Side-chain replacements in an antibody Fv directed at a hydrogenase maturation protease

A surface that mixes charged side chains, apolar patches and exposed backbone requires a binder to displace water while supplying partners for the polar groups it buries. The hydrogenase maturation protease of Ectothiorhodospira poses this problem across two helices, a loop and a neighbouring strand. All structures and binding changes described here come from a model's predictions, and none is measured.

Target sequence: MGVLVIGIGSPFGEDTLGWEAVETLPPISGVNTLTLDRPGAGLIEAMKEQHSVILVDAMDAGGPPGAVHALSMDDLVHPDTTVSSHNLGVVGALALGKAMGVLPPTVHIIGIQMGSTPMPDEIRKSALARIHQQIRDWIS

Starting Fv: VH: QVQLQQPGAELVKPGASVKLSCKASGYTFTSHFMHWVKQRPGRGLEWIGRIYPLFDVTAYNEKFKSKATLQVDKPSSTAYMQLSSLTSEDSAVYYCARLDVPPTHGLDYWGQGTTLTVSS VL: QAVVTQESALTTSPGETVTLTCRSSTGAITIINYANWVQEKPDHLFTGLIGGNNIRFPGVPARFSGSLIGDKAALTITGGQTEDEAIYFCALYQNQIMVFGGGTKLTVL

Folding the sequences together gives this model.
Amino acid sequence: MGVLVIGIGSPFGEDTLGWEAVETLPPISGVNTLTLDRPGAGLIEAMKEQHSVILVDAMDAGGPPGAVHALSMDDLVHPDTTVSSHNLGVVGALALGKAMGVLPPTVHIIGIQMGSTPMPDEIRKSALARIHQQIRDWIS
Amino acid sequence: QVQLQQPGAELVKPGASVKLSCKASGYTFTSHFMHWVKQRPGRGLEWIGRIYPLFDVTAYNEKFKSKATLQVDKPSSTAYMQLSSLTSEDSAVYYCARLDVPPTHGLDYWGQGTTLTVSS
Amino acid sequence: QAVVTQESALTTSPGETVTLTCRSSTGAITIINYANWVQEKPDHLFTGLIGGNNIRFPGVPARFSGSLIGDKAALTITGGQTEDEAIYFCALYQNQIMVFGGGTKLTVL
């Protein structure tokens, strides 16, 4: 039972939420964590030969900032979810990995809704807690 | 420019508690994890734990969970480690060290260490 | 829990290339471990050298490089200098837990 949780983000502005979520996750037996700086195709390499991967990334789906969405690969190909400049890198990389037949058997995605302004600390803290709970739910 | 200031020495009695300080300057204190490390002669380095100052989120080495408590004071940019129920096994040099952000994710700046002596 | 193993001591000469290694008891060291290398000089002077397996911190001389070789992490000093005499620790970050190696004492003669 190997699970890899990958936080995706960058060092600038509010684009650190995926990193913060993964870095603040309480240690869980059998779970490894990794943070990546907008990896592009490097995401496929990080996921390669993993059985189960959970991705944590910011998204822009038009919802309230801090909203947490639990997604699957099937959700990402749905017309209503072809959204967000942030998901372009992740969705494109995932599509490529699927076409190459190298994705793990299990891929889960957690999207956190970004806003146009800095997210208040209390909303960020609440979003992180919801992300951690979703990860625990999938692992158990 | 990044500096982590620690007191040079602390002398305490067995059974007491002590609160070791680490004052950070030269960067945004809440943007980086702070780690704590124990060094005894012949024992190398032992990782104690870390704290994310923005949200007071901690993680500990299981060996130290009942011994150490990590805290921060954001206004003074100071990290603290409280050690409880002190014994001679706790006599050591204790360091704070900053974790750089991804992708480097390594301990880039270290304090000079506090030598803790638990009197016999 | 992981045991991180390093050479206890190595000797080199000025101008020579030396490689220090770091090995984990739990398996191959990969990008998830963020191997980092720290230098300890006399009187407990600790300085970070490398993080993320291979990324030098600002101000670290270019003669220091980090890499993953086979199952191990490595610190290579190309053209070592007398001032590089120090103890070098590797640390592996795994499941939000950091584990230090025993340290390698490098002597430069």

Numbering is sequential along each chain; binder residues are labelled VH or VL, and unlabelled residues belong to the target. Initially, VH covers the helical region around Glu20, Glu23 and Lys125, while VL meets the loop and the strand bearing Leu34. Each mutant is built on and compared with the reference, the best design so far.

VL p.Asn95Ile + p.Gln96Phe is predicted to diminish binding greatly. The original CDR-L3 amides hydrogen-bond to the target backbone, VL Asn95 at Val31 and VL Gln96 at Glu23 and Leu25. Apolar side chains cannot supply these bonds, which may explain why the mutant cannot be placed reliably.

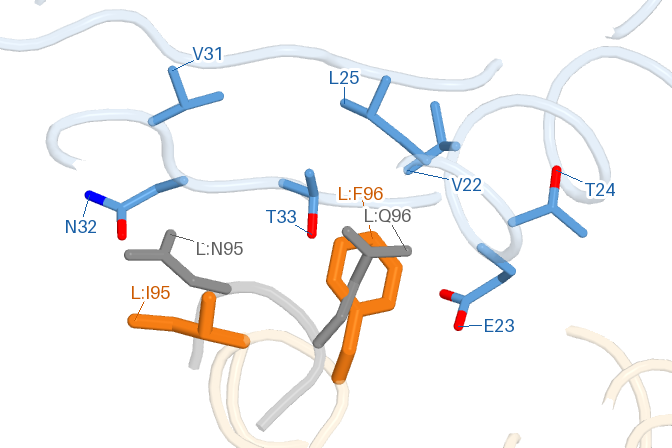
VL p.Asn95Ile + p.Gln96Phe near Glu23, Leu25 and Val31, with old side chains gray, new ones orange and target residues blue. Dashes in these pictures mark polar contacts in a single prediction; the text follows the consensus of the predictions, so the two can differ.

VH p.Phe33Tyr + p.Leu99Ile is computed to be strongly unfavorable. VH Phe33 rests against Glu23, which VH Leu99 only grazes. The mutant's geometry is uncertain, and the effects of the added hydroxyl and the shifted branch cannot be separated.

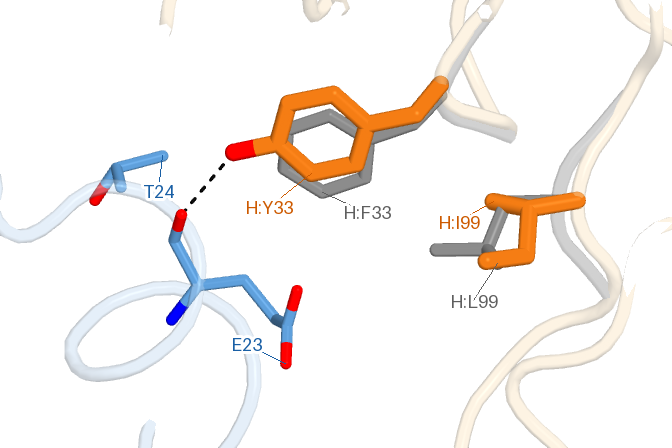
VH p.Phe33Tyr + p.Leu99Ile beside Glu23 and Thr24.

With VH p.Pro102Gly + VL p.Ile32Glu, the Fv is far less likely to bind, by the model. VH Pro102 lies against Trp19 and Thr35, and VL Ile32 against Asn32 and Leu34. No dependable complex emerges, perhaps because glycine loosens CDR-H3, glutamate brings charge to an apolar contact, or both.

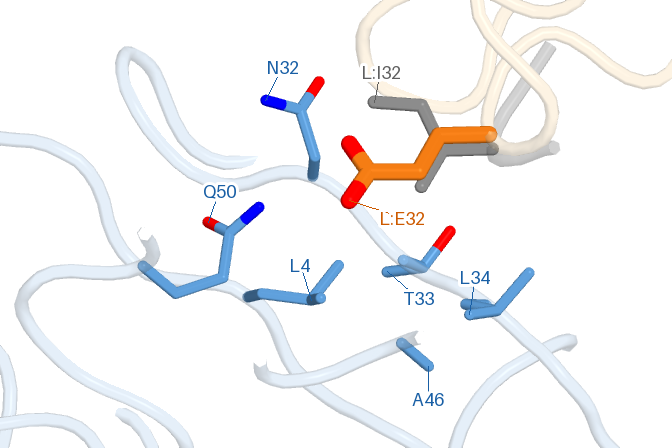
VL p.Ile32Glu overlaid on the reference pose, near Leu4, Asn32 and Leu34.

VH p.Leu99Tyr + p.Val101Gly is predicted to boost binding and becomes the reference. VH Tyr99 skims Glu23 as the leucine does, and VH Gly101 just reaches it, whereas the valine has no stable contact. Elsewhere, VH Phe55 gains contact with Asp121 and VH Pro102 with Glu23, while VH His105 stops resting on Glu23 and VL Tyr34 loses a hydrogen bond to Thr35. The benefit may therefore come indirectly, from a resettling of CDR-H3.

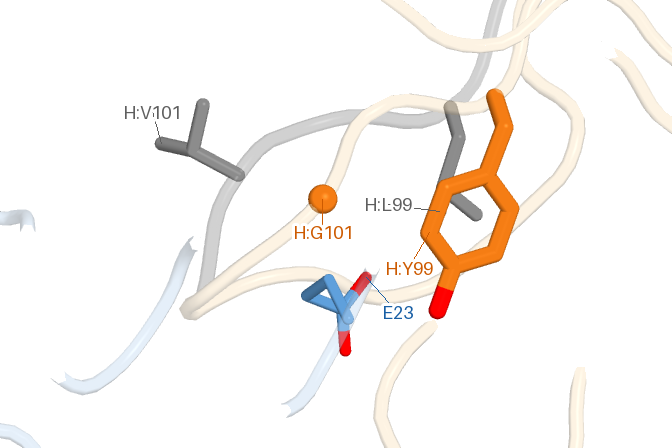
VH p.Leu99Tyr + p.Val101Gly beside Glu23.

VH p.Phe33Trp + VL p.Ile97Met leaves predicted binding about the same and is not retained. The indole keeps the phenyl ring's contacts with Glu23 and Thr24 and adds a hydrogen bond to Glu23. Losses may offset this: VL Met97 lacks the isoleucine's faint contact with Pro27, VH Ala59 also leaves Pro27, and VH Tyr52 leaves Thr24.

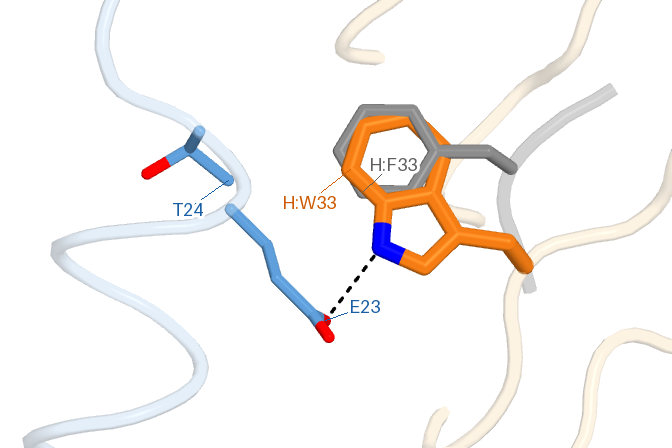
VH p.Phe33Trp with Glu23 and Thr24.

VH p.Phe33Gly + VL p.Tyr34Leu is computed to be highly unfavorable, with no well-defined complex. Glycine removes the ring covering Glu23 and Thr24. VL Tyr34 contacts Leu34 and hydrogen-bonds to the Thr35 backbone, a bond that a leucine side chain cannot make. Either loss could be responsible.

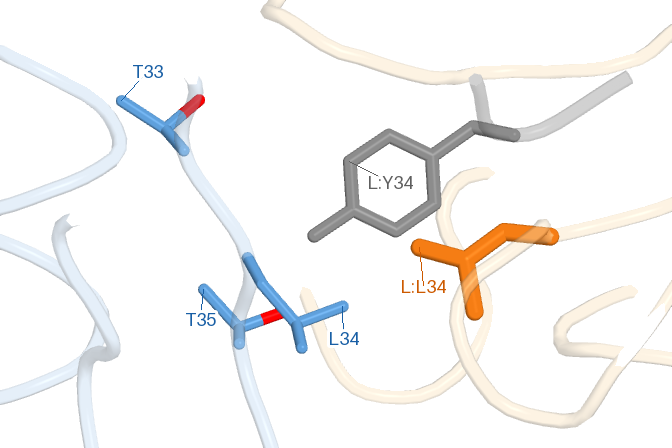
VL p.Tyr34Leu beside Thr33, Leu34 and Thr35.

The mutant VH p.Leu54Asn + p.Tyr99Leu is less likely to bind, by the model. VH Leu54 brushes Glu20, Asp121 and Arg124, whereas asparagine brushes only Asp121. VH position 99 still grazes Glu23, and the VH His105 contact with Glu23 and VL Tyr34 bond to Thr35 return. This hints that VH Tyr99 influences its neighbours, although the asparagine may contribute to the decline.

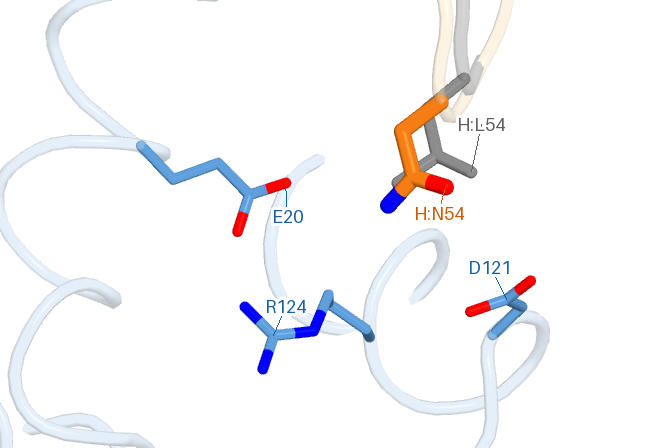
VH p.Leu54Asn among Glu20, Asp121 and Arg124.

VH p.Tyr99Arg + VL p.Ile97Thr is predicted to diminish binding. Arginine turns a marginal contact with Glu23 into a salt bridge, while threonine gives up a light touch on Pro27. Hydrogen bonds appear elsewhere, but VH Phe33, VH Ala59 and VH Pro102 lose their hold on Thr24, Pro27 and Glu23, respectively. The polar gains apparently do not repay the lost packing.

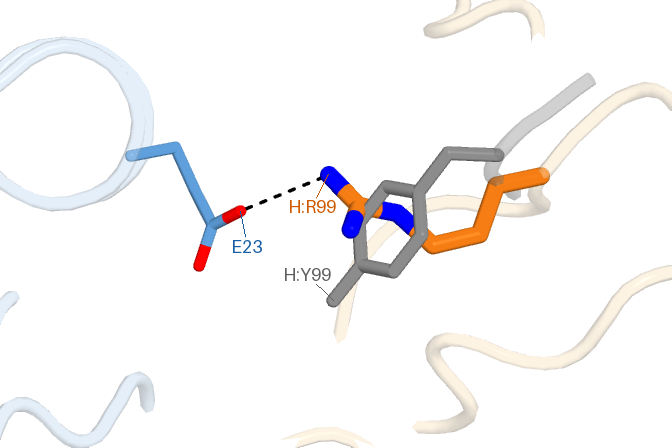
VH p.Tyr99Arg next to Glu23.

On its own, VL p.Ile32Gln is computed to be strongly unfavorable. Isoleucine fits against Asn32 and Leu34, whereas the glutamine mutant has no trustworthy placement. Since a neutral amide is enough to cause this, the position probably needs apolar surface rather than merely an absence of charge.

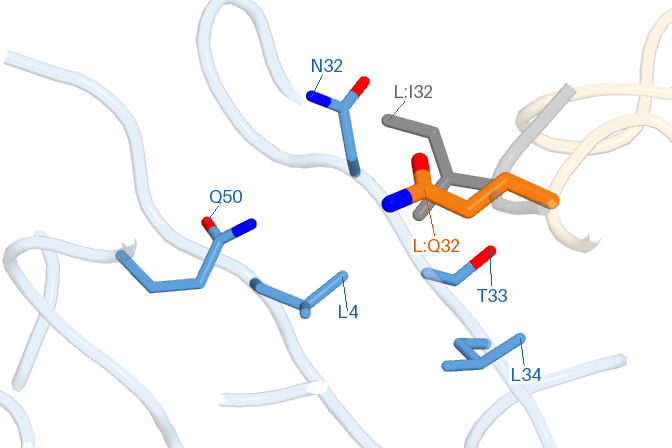
VL p.Ile32Gln near Leu4, Asn32 and Leu34.

VH p.Pro102Tyr makes the Fv much less likely to bind, by the model. The proline nestles among Trp19, Glu23 and Thr35, and the complex becomes uncertain without it. Together with the earlier glycine mutant, this suggests a need for proline's compact shape or its restraint of the backbone.

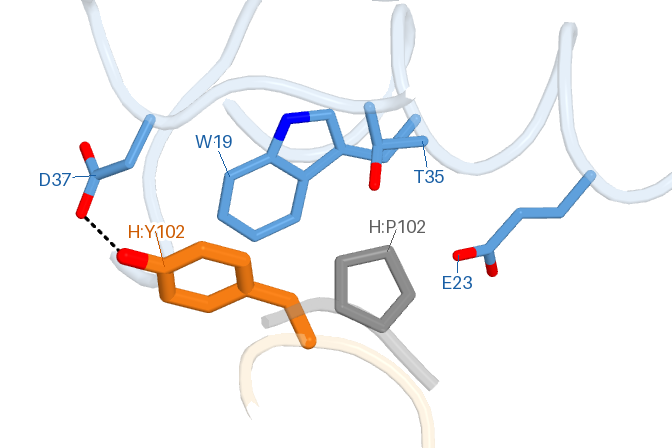
VH p.Pro102Tyr among Trp19, Glu23, Thr35 and Asp37.

VH p.Tyr99Met + p.Gly101Pro is computed to be roughly neutral, so the reference stands. Both original residues skim Glu23; methionine makes no lasting contact, while proline meets Trp19. Gains that include a VH Arg50 salt bridge to Glu23 accompany lost packing at Thr24, Pro27 and Asp121. CDR-H3 thus seems to allow more than one comparable arrangement.

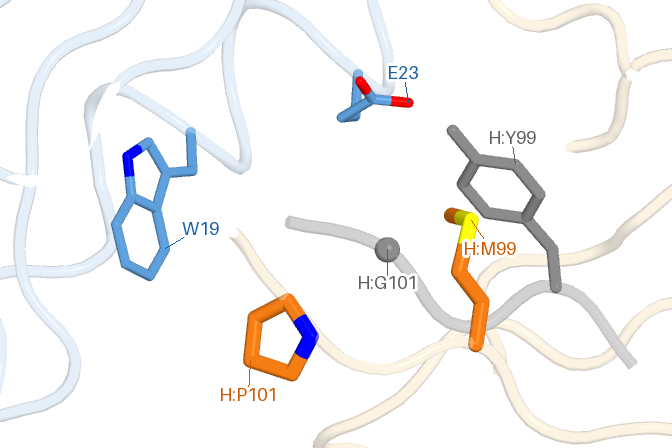
VH p.Tyr99Met + p.Gly101Pro with Trp19 and Glu23.

VH p.Phe55Ala + p.Pro102Leu is predicted to diminish binding sharply, leaving no credible pose. Alanine is probably too small to cover Asp121, Lys125 and Leu128 as VH Phe55 does. Leucine, though apolar, lacks the ring that sits against Trp19, Glu23 and Thr35. The cost of each is unresolved.

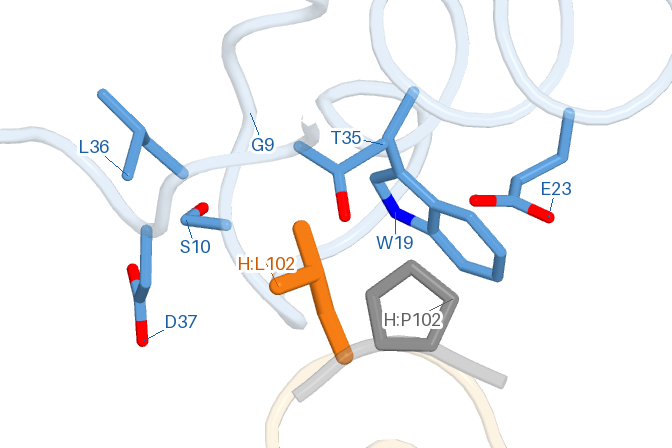
VH p.Pro102Leu near Trp19, Glu23 and Thr35.

VH p.Tyr99Gly + p.His105Gly is computed to be unfavorable. In the reference, the tyrosine grazes Glu23 and the histidine hydrogen-bonds to Thr35; neither glycine keeps a contact. The Fv shifts, bringing VH Pro103 onto Trp19 and Thr35 and pairing VH Arg50 with the Glu23 charge, but losing packing at Thr24, Pro27 and Asp121. A more flexible loop may position the Fv less well.

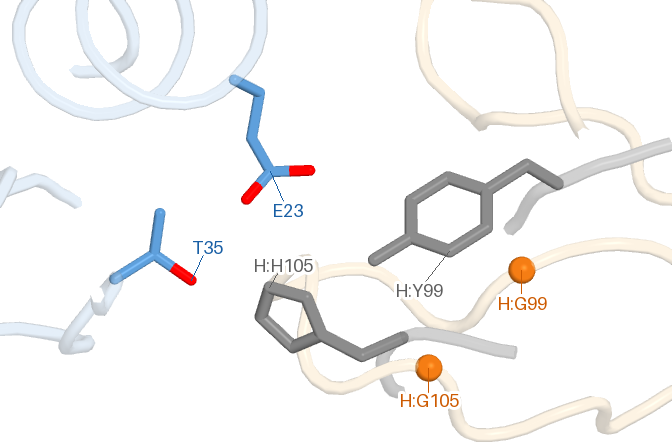
VH p.Tyr99Gly + p.His105Gly beside Glu23 and Thr35.

Carrying VH p.Tyr52Lys + p.Gly101Ala, the Fv is far less likely to bind, by the model, and cannot be positioned with confidence. VH Tyr52 hydrogen-bonds to Glu20 and lies across Glu20 and Thr24. Lysine offers a complementary charge but no ring, a plausible liability, although alanine in place of the glycine near Glu23 may also matter.

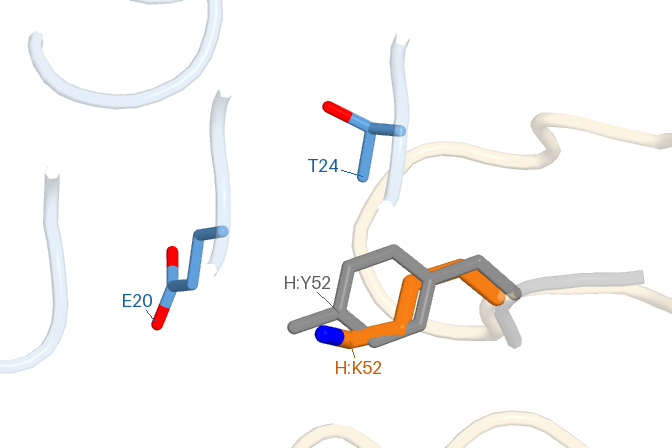
VH p.Tyr52Lys with Glu20 and Thr24.

VL p.Ile31Leu is predicted to diminish binding. Isoleucine contacts Leu34, whereas its isomer finds no consistent partner. Despite new hydrogen bonds from VL Asn95, the adjacent VL Ile32 parts from Asn32 and VH Ala59 from Pro27. Side-chain shape appears to matter here as well as hydrophobicity.

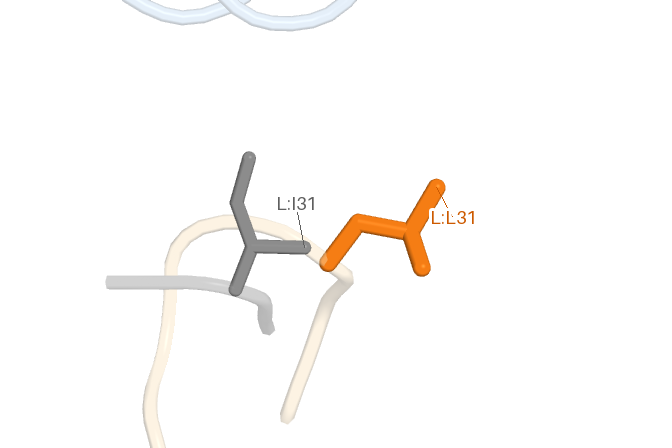
VL p.Ile31Leu, with the reference overlaid on the new pose and no target residue near enough to draw.

VH p.Leu54Arg + VL p.Gln96Asn is computed to be favorable and becomes the reference. Where leucine makes only glancing contacts, arginine forms salt bridges with Glu20 and Asp121, while lying against the like-charged Arg124. The shorter VL amide keeps the Leu25 backbone bond and Pro27 contact, but loses backbone bonds to Pro26 and Ile28 and contact with Thr33. Bridging the acidic residues is a plausible source of the gain, though neither replacement is tested alone.

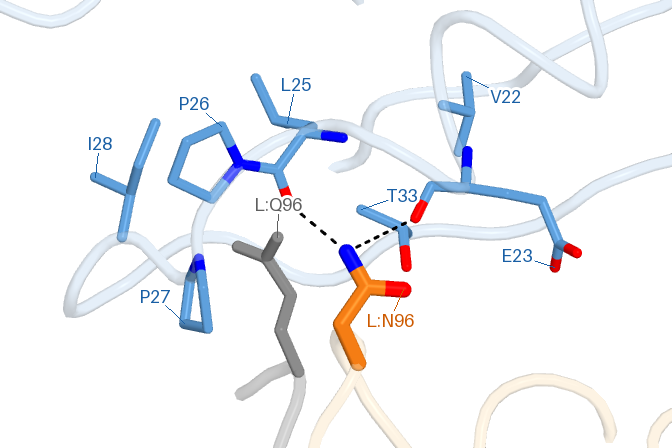
VL p.Gln96Asn near Leu25, Pro26, Pro27 and Ile28.

VH p.Val57Ile is predicted to boost binding and is retained. Valine scarcely reaches Thr24 in the reference, whereas isoleucine settles against it, and VL Asn96 gains a hydrogen bond to the Val22 backbone. The additional carbon probably fills a small gap while preserving the branched shape.

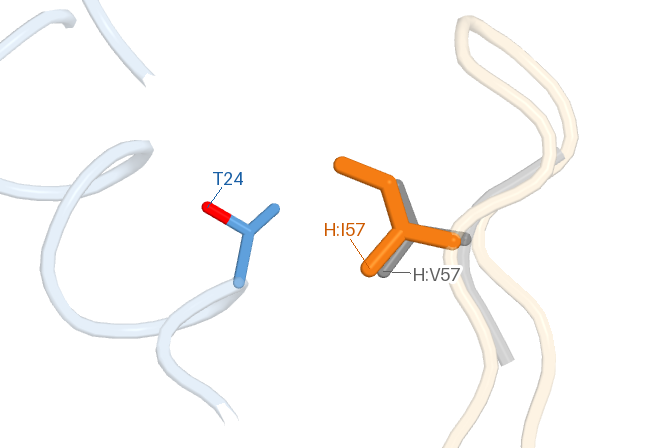
VH p.Val57Ile beside Thr24.

The best design overall combines VH p.Leu54Arg + p.Val57Ile + p.Leu99Tyr + p.Val101Gly with VL p.Gln96Asn. By the model, it is far more likely to bind than the starting Fv, and its interface is predicted with confidence.

Final Fv: VH: QVQLQQPGAELVKPGASVKLSCKASGYTFTSHFMHWVKQRPGRGLEWIGRIYPRFDITAYNEKFKSKATLQVDKPSSTAYMQLSSLTSEDSAVYYCARYDGPPTHGLDYWGQGTTLTVSS VL: QAVVTQESALTTSPGETVTLTCRSSTGAITIINYANWVQEKPDHLFTGLIGGNNIRFPGVPARFSGSLIGDKAALTITGGQTEDEAIYFCALYQNNIMVFGGGTKLTVL

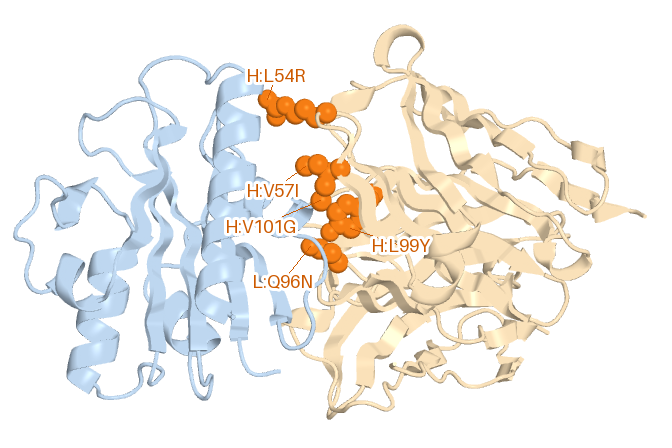
The whole final complex, with the target pale blue, the Fv pale orange and side chains that differ from the start as orange spheres.

On the helices, the predictions favor aromatic cover from VH Phe33, VH Tyr52 and VH Phe55, with isoleucine at VH 57 against Thr24. They also favor combinations that give the acidic residues partners while preserving that packing: in the final model, VH Arg54 bridges Glu20 and Asp121, and VH Tyr99, introduced with VH Gly101, hydrogen-bonds to Glu23. Proline is preferred at VH 102, between Trp19 and Thr35.

Along the strand and loop, the predictions favor isoleucines at VL 31 and VL 32 against Leu34, hydrogen bonds from VL Tyr34 and VH His105 to Thr35, and amides at VL 95 and VL 96 for the exposed backbone. They argue most directly against a polar residue at VL 32, altered branching at VL 31 and loss of VH Pro102. Paired replacements also caution against stripping away aromatic rings, making the CDR-L3 amides apolar, or gaining a salt bridge at the expense of the surrounding fit.